# Designing a nanobody against an orphan protein from Gammaproteobacteria

The target was an orphan protein from Gammaproteobacteria, or possibly one domain of it: MITDITYQFESHTQASRFINELQHWDKQSVKAKLFAKSSMVKVSYEFDGKGFDYTCSDLDDLASAHKGAEY

The starting nanobody, numbered sequentially, was: EVQLVESGGGVVQPGGSLRLSCAASGSTSSIKRMYWYRQAAGIERELIATINRRGRARYVDSVKGRFTISRDNSENTMYLQMNSLRAEDTGLYYCAASVSSDGGSTEYWGQGTLVTVSS

Backbone model:
């Protein structure tokens, strides 16, 4: 299944650093889009529905490291 | 450390309703996201719903419009309201949580509660 998560950051700079880190991230098949509002990033990835969703958990941790939280 | 205990499972007729609960204890302030999974016989455990700390929920298509996940952070309890139950909803329902720590997050699981949809 395709999973979409939107993260809200305190600034454009923090959102930009998050999306830049995702581009170098070792996780496969994670796509990200920075919205025109400049402090939100929509992240999409495929999860097969089996076992624990570690991709979601890791994304939450990374967003938190950049002062972001799920919208 | 977090412990999760599910309850509310039982036997129900098709079209019926059940409400599952997942009570969390231990380091509950570190819980970020909570999940409901289910496992039918012969099938791997599958995700059905998730809810974040702010109460924003997501569902797989097979349960959308029928199931509602909610959480009460003051009671450290998550719920799954299951309506319009079908035979294919039969299975063992598990609660899971992601819990933050210094090095990232760790997952915790409950033991499961059995739901049987049968006439």
């Amino acid at each position: 299944m395709i999973t979409d998560i939107t993260y809200q950051f305190e600034s454009h700079t923090q959102a930009s650093r998050f999306i830049n880190e995702l581009q170098h991230w070792d996780k496969q098949s994670v796509k990200a889009k920075l919205f025109a509002k400049s402090s939100m990033v929509k992240v999409s990835y495929e999860f097969d529905g089996k076992g624990f969703d570690y991709t979601c958990s890791d994304l939450d941790d990374l967003a938190s490291a950049h002062k972001g939280a799920e919208y | 450390e977090v412990q999760l205990v599910e309850s509310g499972g039982g036997v129900v007729q098709p079209g019926g309703s059940l409400r599952l609960s997942c009570a969390a204890s231990g380091s509950t302030s570190s819980i970020k996201r909570m999940y409901w999974y289910r496992q039918a016989a012969g099938i791997e455990r599958e995700l059905i719903a998730t809810i974040n700390r702010r109460g924003r929920a997501r569902y797989v298509d097979s349960v959308k419009g029928r199931f509602t996940i909610s959480r009460d952070n003051s009671e450290n309890t998550m719920y799954l309201q299951m309506n319009s139950l079908r035979a294919e909803d039969t299975g063992l329902y598990y609660c899971a949580a992601s819990v933050s720590s210094d090095g990232g997050s760790t997952e915790y699981w409950g033991q499961g509660t059995l739901v049987t949809v049968s006439s």

All structures and shifts in binding described here were computed, and none was measured.

## CDR3 beside the target's Phe52 and Tyr54

The first candidate put glutamate in place of the binder's Asp102, which had no steady target contact, and threonine in place of Glu107, which lay against the target's Phe52 and Tyr54 and hydrogen-bonded to the latter. Predicted binding was reduced. The complex could not be modelled with confidence, so lost contact with the two rings was only a possible cause.

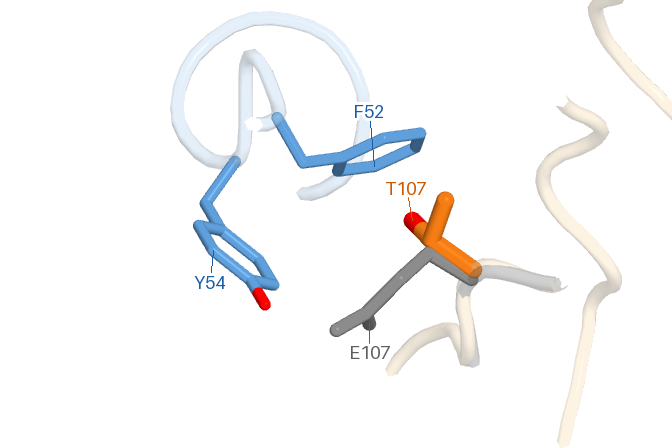
Threonine in place of Glu107, overlaid on the earlier pose, with the old side chain gray, the new one orange and the target's Phe52 and Tyr54 blue. In every panel, a dashed line is a polar contact in that particular model; the discussion ignores those that don't recur across predictions.

## CDR1 and CDR2 along the target's helix and Glu70

The next candidate had lysine in place of Arg54, which grazed the target's Glu70 and Tyr71. Predicted binding was essentially unchanged, and the starting design remained the running best. Lysine grazed the same residues, probably making this an exchange of one loosely engaged positive charge for another.

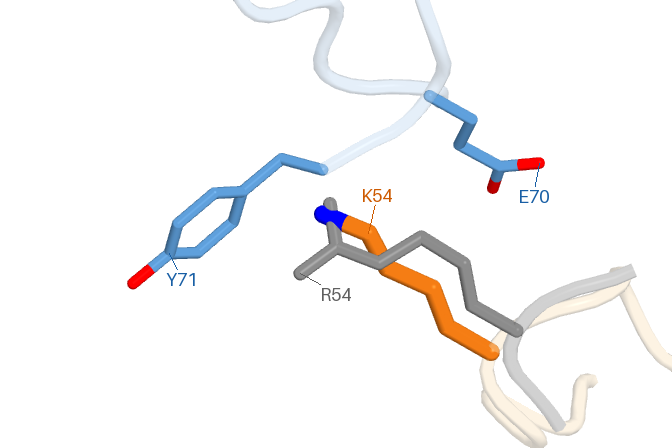
Lysine in place of Arg54, near the target's Glu70 and Tyr71.

Three changes came together: tyrosine in place of Arg33, isoleucine in place of Arg54 and threonine in place of Arg58. Arg33 had touched the target's Cys56 and formed salt bridges with Asp60 and Glu70. Arg54 had only its glancing contacts, while Arg58 had met the target's Ile5 and paired with Glu70. The combination was predicted to strengthen binding greatly and became the running best.

Tyr33 rested on the target's Cys56, Ser57 and Asp60, hydrogen-bonding to the last. Ile54 lay against the target's Glu70, and Thr58 against its Met1 and Thr3. The binder's Tyr35 also gained contact with Cys56 and a hydrogen bond to the Asp53 backbone, although some framework contacts were lost. Closer packing along the helix may have outweighed the lost salt bridges.

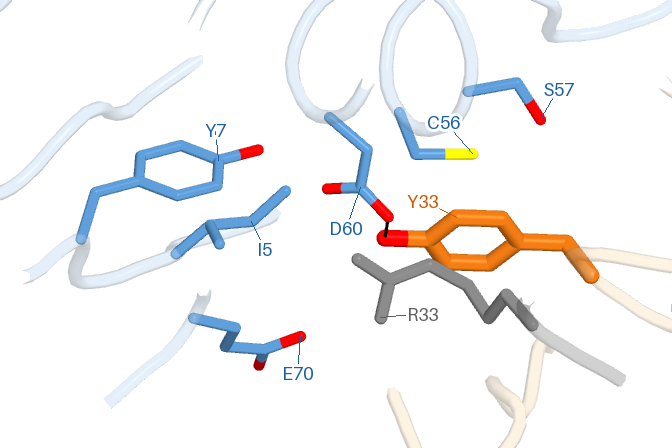
Tyrosine in place of Arg33, with the target's Cys56, Ser57, Asp60 and Glu70.

Arginine in place of Tyr33 then reversed just one of those changes, removing the ring from the target's Cys56, Ser57 and Asp60. This was predicted to weaken binding sharply. The salt bridges returned, but the binder's Tyr35 lost its new contacts. Tyrosine at position 33 therefore mattered in this background, perhaps partly by letting its neighbour settle against the target.

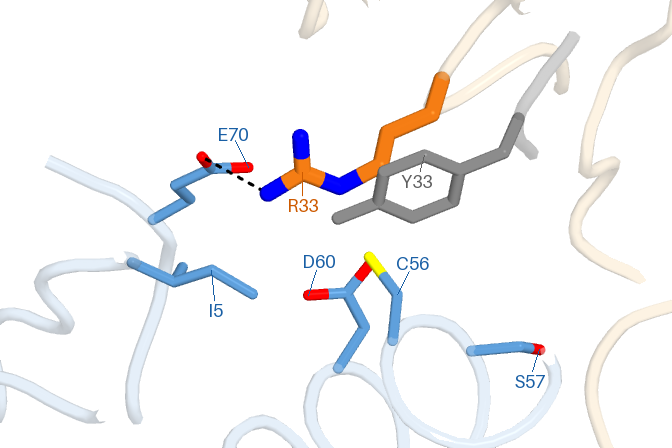
Arginine in place of Tyr33, with the target's Cys56, Ser57, Asp60 and Glu70.

## The CDR loops across the helix and its flanks

Another candidate combined arginine in place of Lys32, which formed a salt bridge with the target's Asp61, and proline in place of Glu107, which contacted its Phe52 and Tyr54. Predicted binding stayed about level, and neither change was kept. Arg32 retained the bridge and reached the target's Ser57 and Asp60, while Pro107 touched both rings. These contacts may have been offset by lost hydrogen bonds to the target's Tyr54 and Asp60.

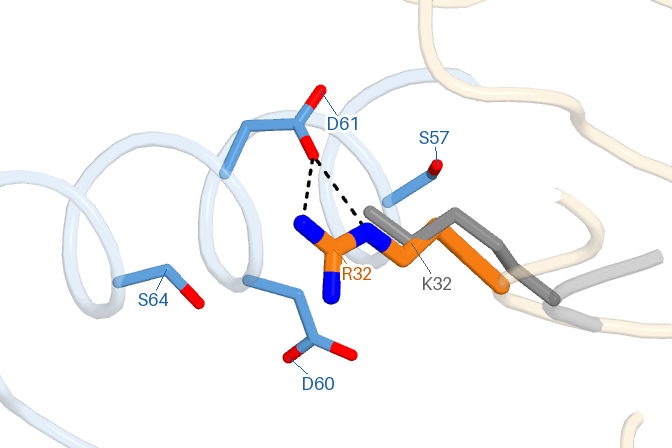
Arginine in place of Lys32, with the target's Ser57, Asp60, Asp61 and Ser64.

Next came leucine in place of Tyr35, serine in place of Asn52 and glutamate in place of Arg56. Tyr35 had engaged the target's Phe52, Asp53 and Cys56; Asn52 had hydrogen-bonded to its Glu70; and Arg56 had touched Ile5 and paired with Glu70. Predicted binding was greatly reduced, and no reliable arrangement emerged. Leucine lacks tyrosine's hydroxyl, and glutamate could repel Glu70, but the effects could not be separated.

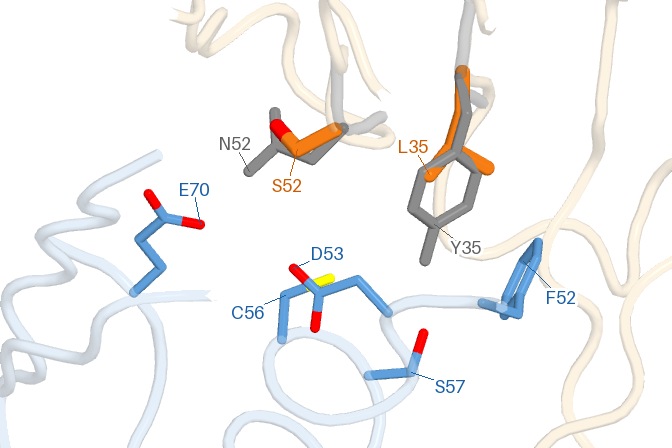
Leucine in place of Tyr35 and serine in place of Asn52, overlaid on the earlier pose near the target's Phe52, Asp53, Cys56 and Glu70.

Threonine in place of Ser105 was then paired with proline in place of Glu107. Ser105 had touched the target's Tyr54 and hydrogen-bonded to Asp58, and Glu107 had lain against Phe52 and Tyr54. The pair was predicted to improve binding and was carried forward. Thr105 kept serine's contacts and added the target's Ser57, while Pro107 covered both rings, although the binder's Tyr33 lost its hold on Asp60. Threonine's extra methyl group and proline's rigidity may together have seated the loop better.

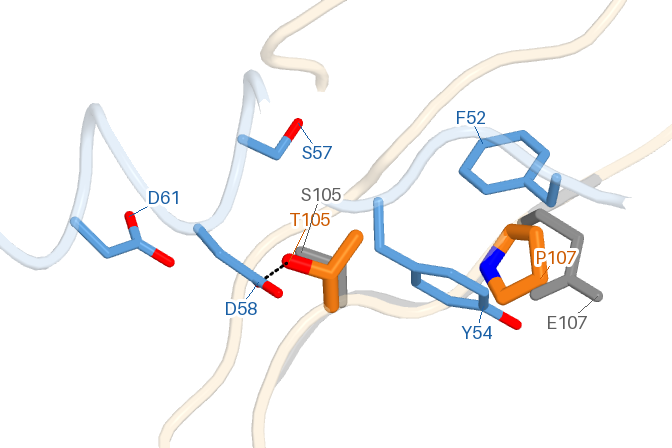
Threonine in place of Ser105 and proline in place of Glu107, with the target's Phe52, Tyr54, Ser57 and Asp58.

Serine in place of Asn52, a hydrogen-bond partner of the target's Glu70, was next tried alone. Predicted binding was improved, making this the running best. Serine bonded to the same glutamate, so the contacts did not explain the gain.

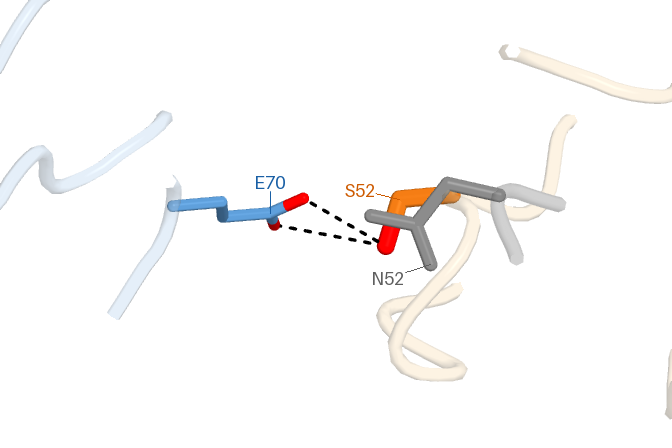
Serine in place of Asn52, beside the target's Glu70.

The following candidate had arginine in place of Tyr33, which now touched the target's Cys56 and Ser57, and alanine in place of Pro107, which met its Phe52 and Tyr54. Predicted binding hardly moved, and the running best stood. Arg33 formed salt bridges with the target's Asp60 and Glu70, and Ala107 still reached both rings. Arginine's earlier penalty thus seemed to depend on the surrounding sequence, or else alanine compensated for it.

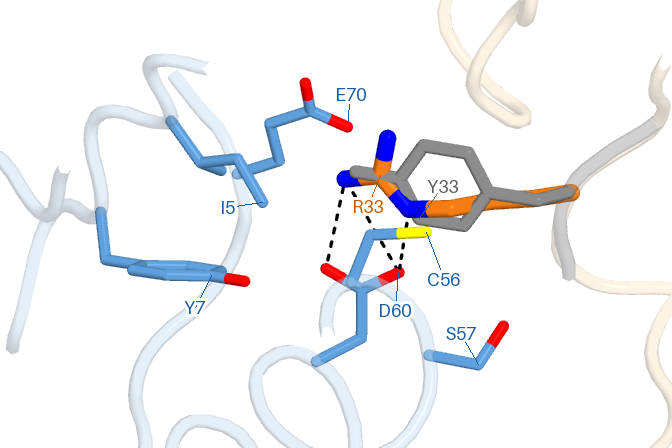
Arginine in place of Tyr33, near the target's Cys56, Ser57, Asp60 and Glu70.

## The target's aromatic patch and the Glu70 edge

Histidine in place of Tyr35 came with asparagine in place of Tyr59 and aspartate in place of Gly104. Tyr35 had contacted the target's Phe52, Asp53 and Cys56, Tyr59 had brushed its Met1, and Gly104 had no lasting contact. The changes were predicted to impair binding severely, leaving no trustworthy model of the complex. Histidine may have been too short to replace tyrosine, though an added negative charge near an acidic helix could also have hurt.

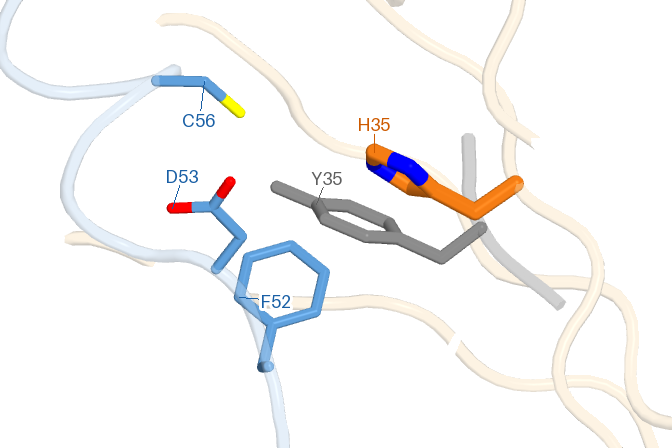
Histidine in place of Tyr35, with the target's Phe52, Asp53 and Cys56.

Tryptophan in place of Pro107 altered the residue resting on the target's Phe52 and Tyr54. Predicted binding fell steeply. Tryptophan touched both rings and Asp53, but the binder's Thr105 lost contact with Tyr54. The bulky indole probably disturbed the loop's fit, even while reaching more of the target.

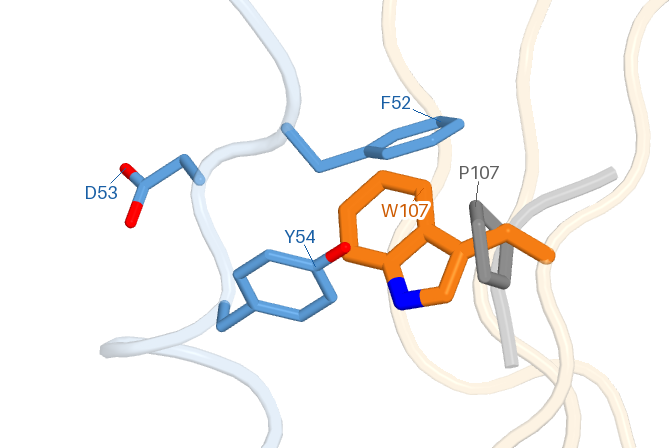
Tryptophan in place of Pro107, with the target's Phe52, Asp53 and Tyr54.

In CDR2, lysine was put in place of Arg56, which lay against the target's Ile5 and formed a salt bridge with Glu70. Predicted binding was about the same, and arginine was retained. Lysine only skimmed Glu70, suggesting that this salt bridge contributed little overall, as is common when charges are exposed to water.

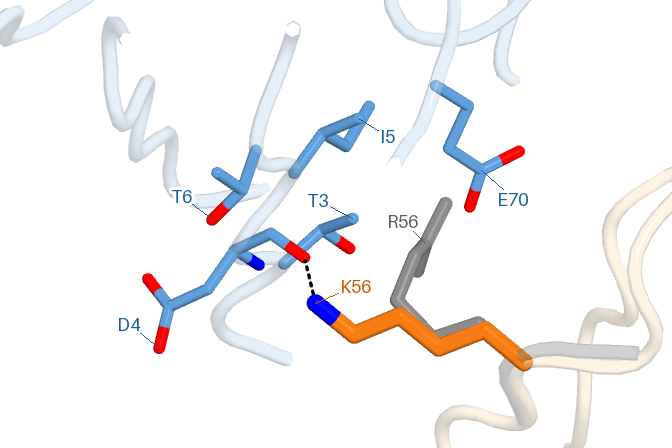
Lysine in place of Arg56, near the target's Thr3, Ile5 and Glu70.

Methionine in place of Ala96 lengthened a side chain that only just reached the target's Phe52. It was predicted to weaken binding greatly. Methionine pressed against that ring, but the binder's Trp109 lost contact with it, Pro107 left the target's Tyr54, and Tyr37 lost its bond to the Asp53 backbone. Alanine had probably left room for Phe52 to nestle among the surrounding binder residues.

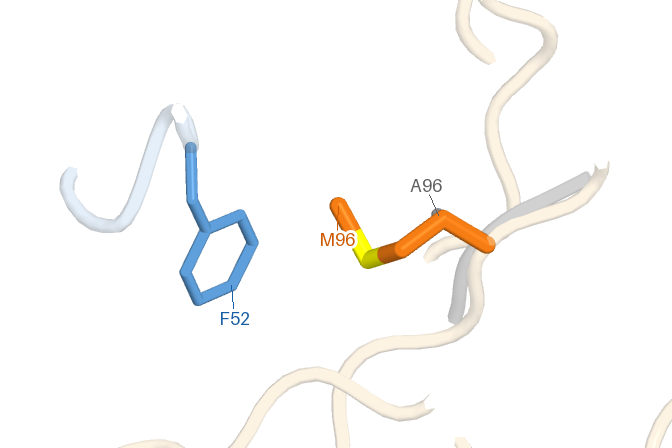
Methionine in place of Ala96, beside the target's Phe52.

Arginine in place of Ile54, which touched the target's Glu70 and Tyr71, was combined with lysine in place of Ser100, which hydrogen-bonded to its Asp61. With predicted binding effectively unchanged, neither was adopted. Arg54 bonded to the Glu70 backbone and Lys100 formed a salt bridge with Asp61, while the binder's Thr105 lost its bond to Asp58. Gains and losses may have cancelled.

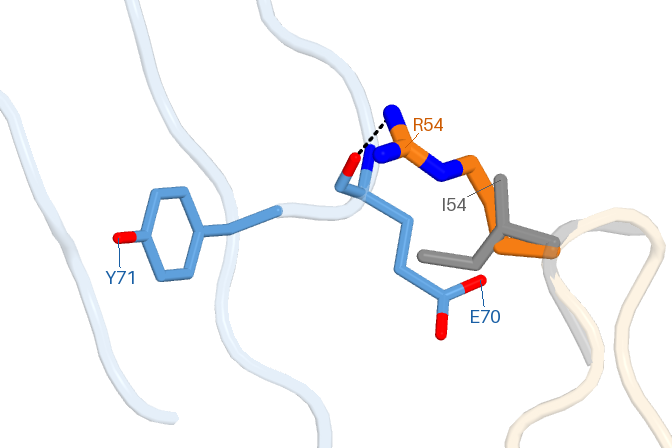
Arginine in place of Ile54, with the target's Glu70 and Tyr71.

Methionine in place of Pro107 again changed the contact with the target's Phe52 and Tyr54. This was predicted to impair binding. Methionine held Phe52 but lost Tyr54. Taken with the alanine and tryptophan candidates, this suggested that the site suited a compact residue able to meet both rings.

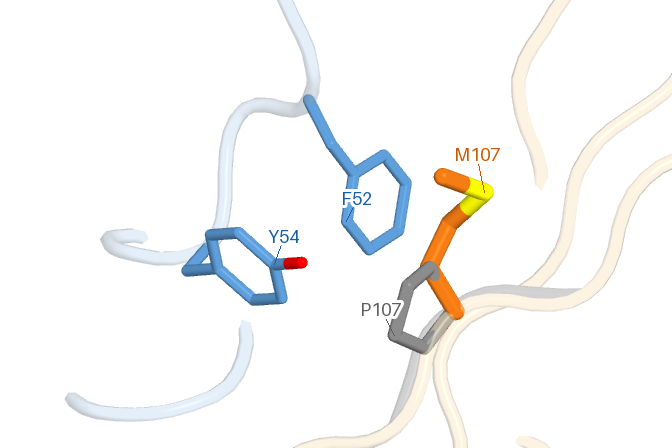
Methionine in place of Pro107, with the target's Phe52 and Tyr54.

## CDR1 on the helix and CDR3 on the aromatic patch

One candidate carried threonine in place of Tyr33, histidine in place of Arg56 and tryptophan in place of Pro107. On the target, the old residues had respectively touched Cys56 and Ser57, Ile5 and Glu70, and Phe52 and Tyr54. Predicted binding was much reduced, and the binder could not be placed reliably. Tryptophan had already been costly alone, so little could be inferred about the other changes.

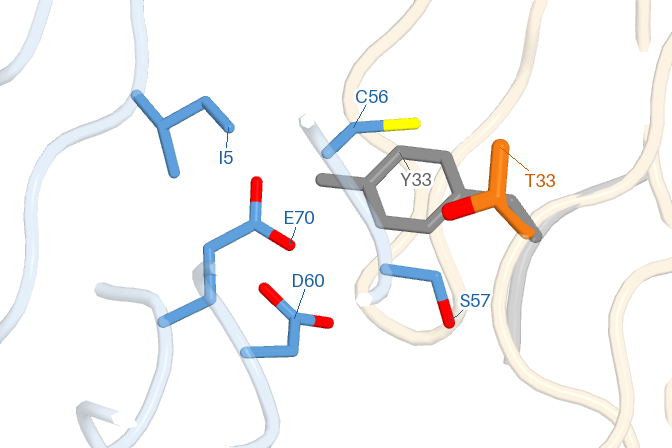
Threonine in place of Tyr33, overlaid on the earlier pose near the target's Cys56, Ser57 and Asp60.

Lysine in place of Tyr33, which rested on the target's Cys56 and Ser57, was joined by proline in place of Ala96, which grazed its Phe52. The pair was predicted to weaken binding greatly, and the binding geometry was uncertain. Proline may have distorted the strand leading into CDR3, and lysine may have fitted the helix poorly.

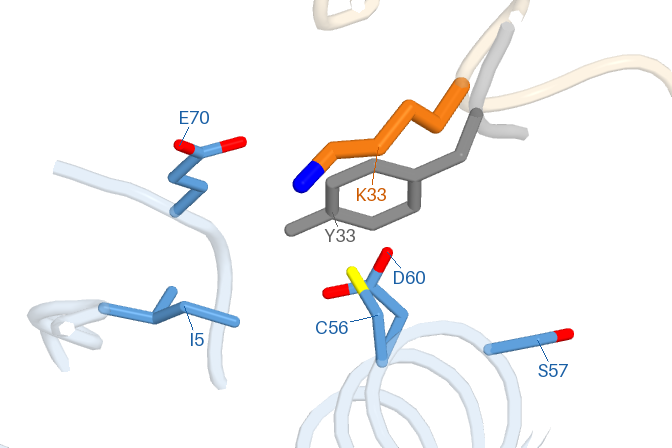
Lysine in place of Tyr33, near the target's Cys56, Ser57, Asp60 and Glu70.

## The whole interface

The best design overall was: EVQLVESGGGVVQPGGSLRLSCAASGSTSSIKYMYWYRQAAGIERELIATISRIGRATYVDSVKGRFTISRDNSENTMYLQMNSLRAEDTGLYYCAASVSSDGGTTPYWGQGTLVTVSS

It carried Tyr33, Ser52, Ile54, Thr58, Thr105 and Pro107. Its interface was modelled with confidence, and its predicted binding was far stronger than that of the starting nanobody.

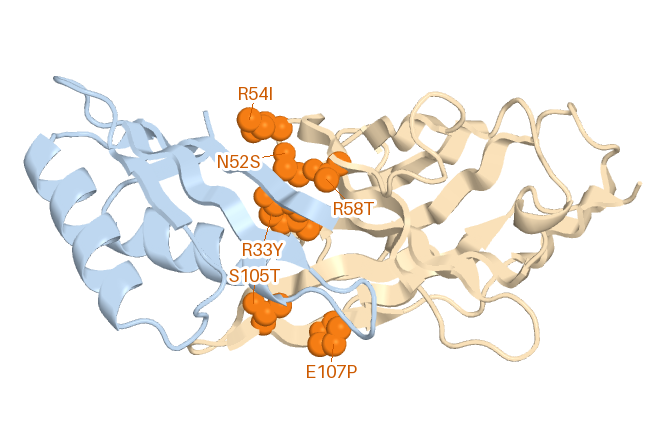
The final complex, with the target pale blue, the binder pale orange and side chains that differ from the start shown as orange spheres.

The predictions favored a binder that surrounded the target's Phe52 with Tyr35, Pro107 and Trp109, while Tyr35 and Tyr37 hydrogen-bonded to the nearby target backbone. Position 96 was best left small, and a compact residue at 107 worked well with threonine at 105. Along the target's helix, they favored tyrosine at binder position 33, depending on context, with a positive residue at 32 facing Asp61. In CDR2, they favored a small hydrogen-bond donor at 52 for the target's Glu70. Isoleucine at 54 and threonine at 58 belonged to a favorable combination, while 56 accepted either arginine or lysine.

The predictions argued against bulky side chains at binder positions 96 and 107, and against both combinations that replaced Tyr35. Although this target surface was acidic, additional salt bridges brought no clear predicted gain, and close, uncrowded packing appeared to matter more.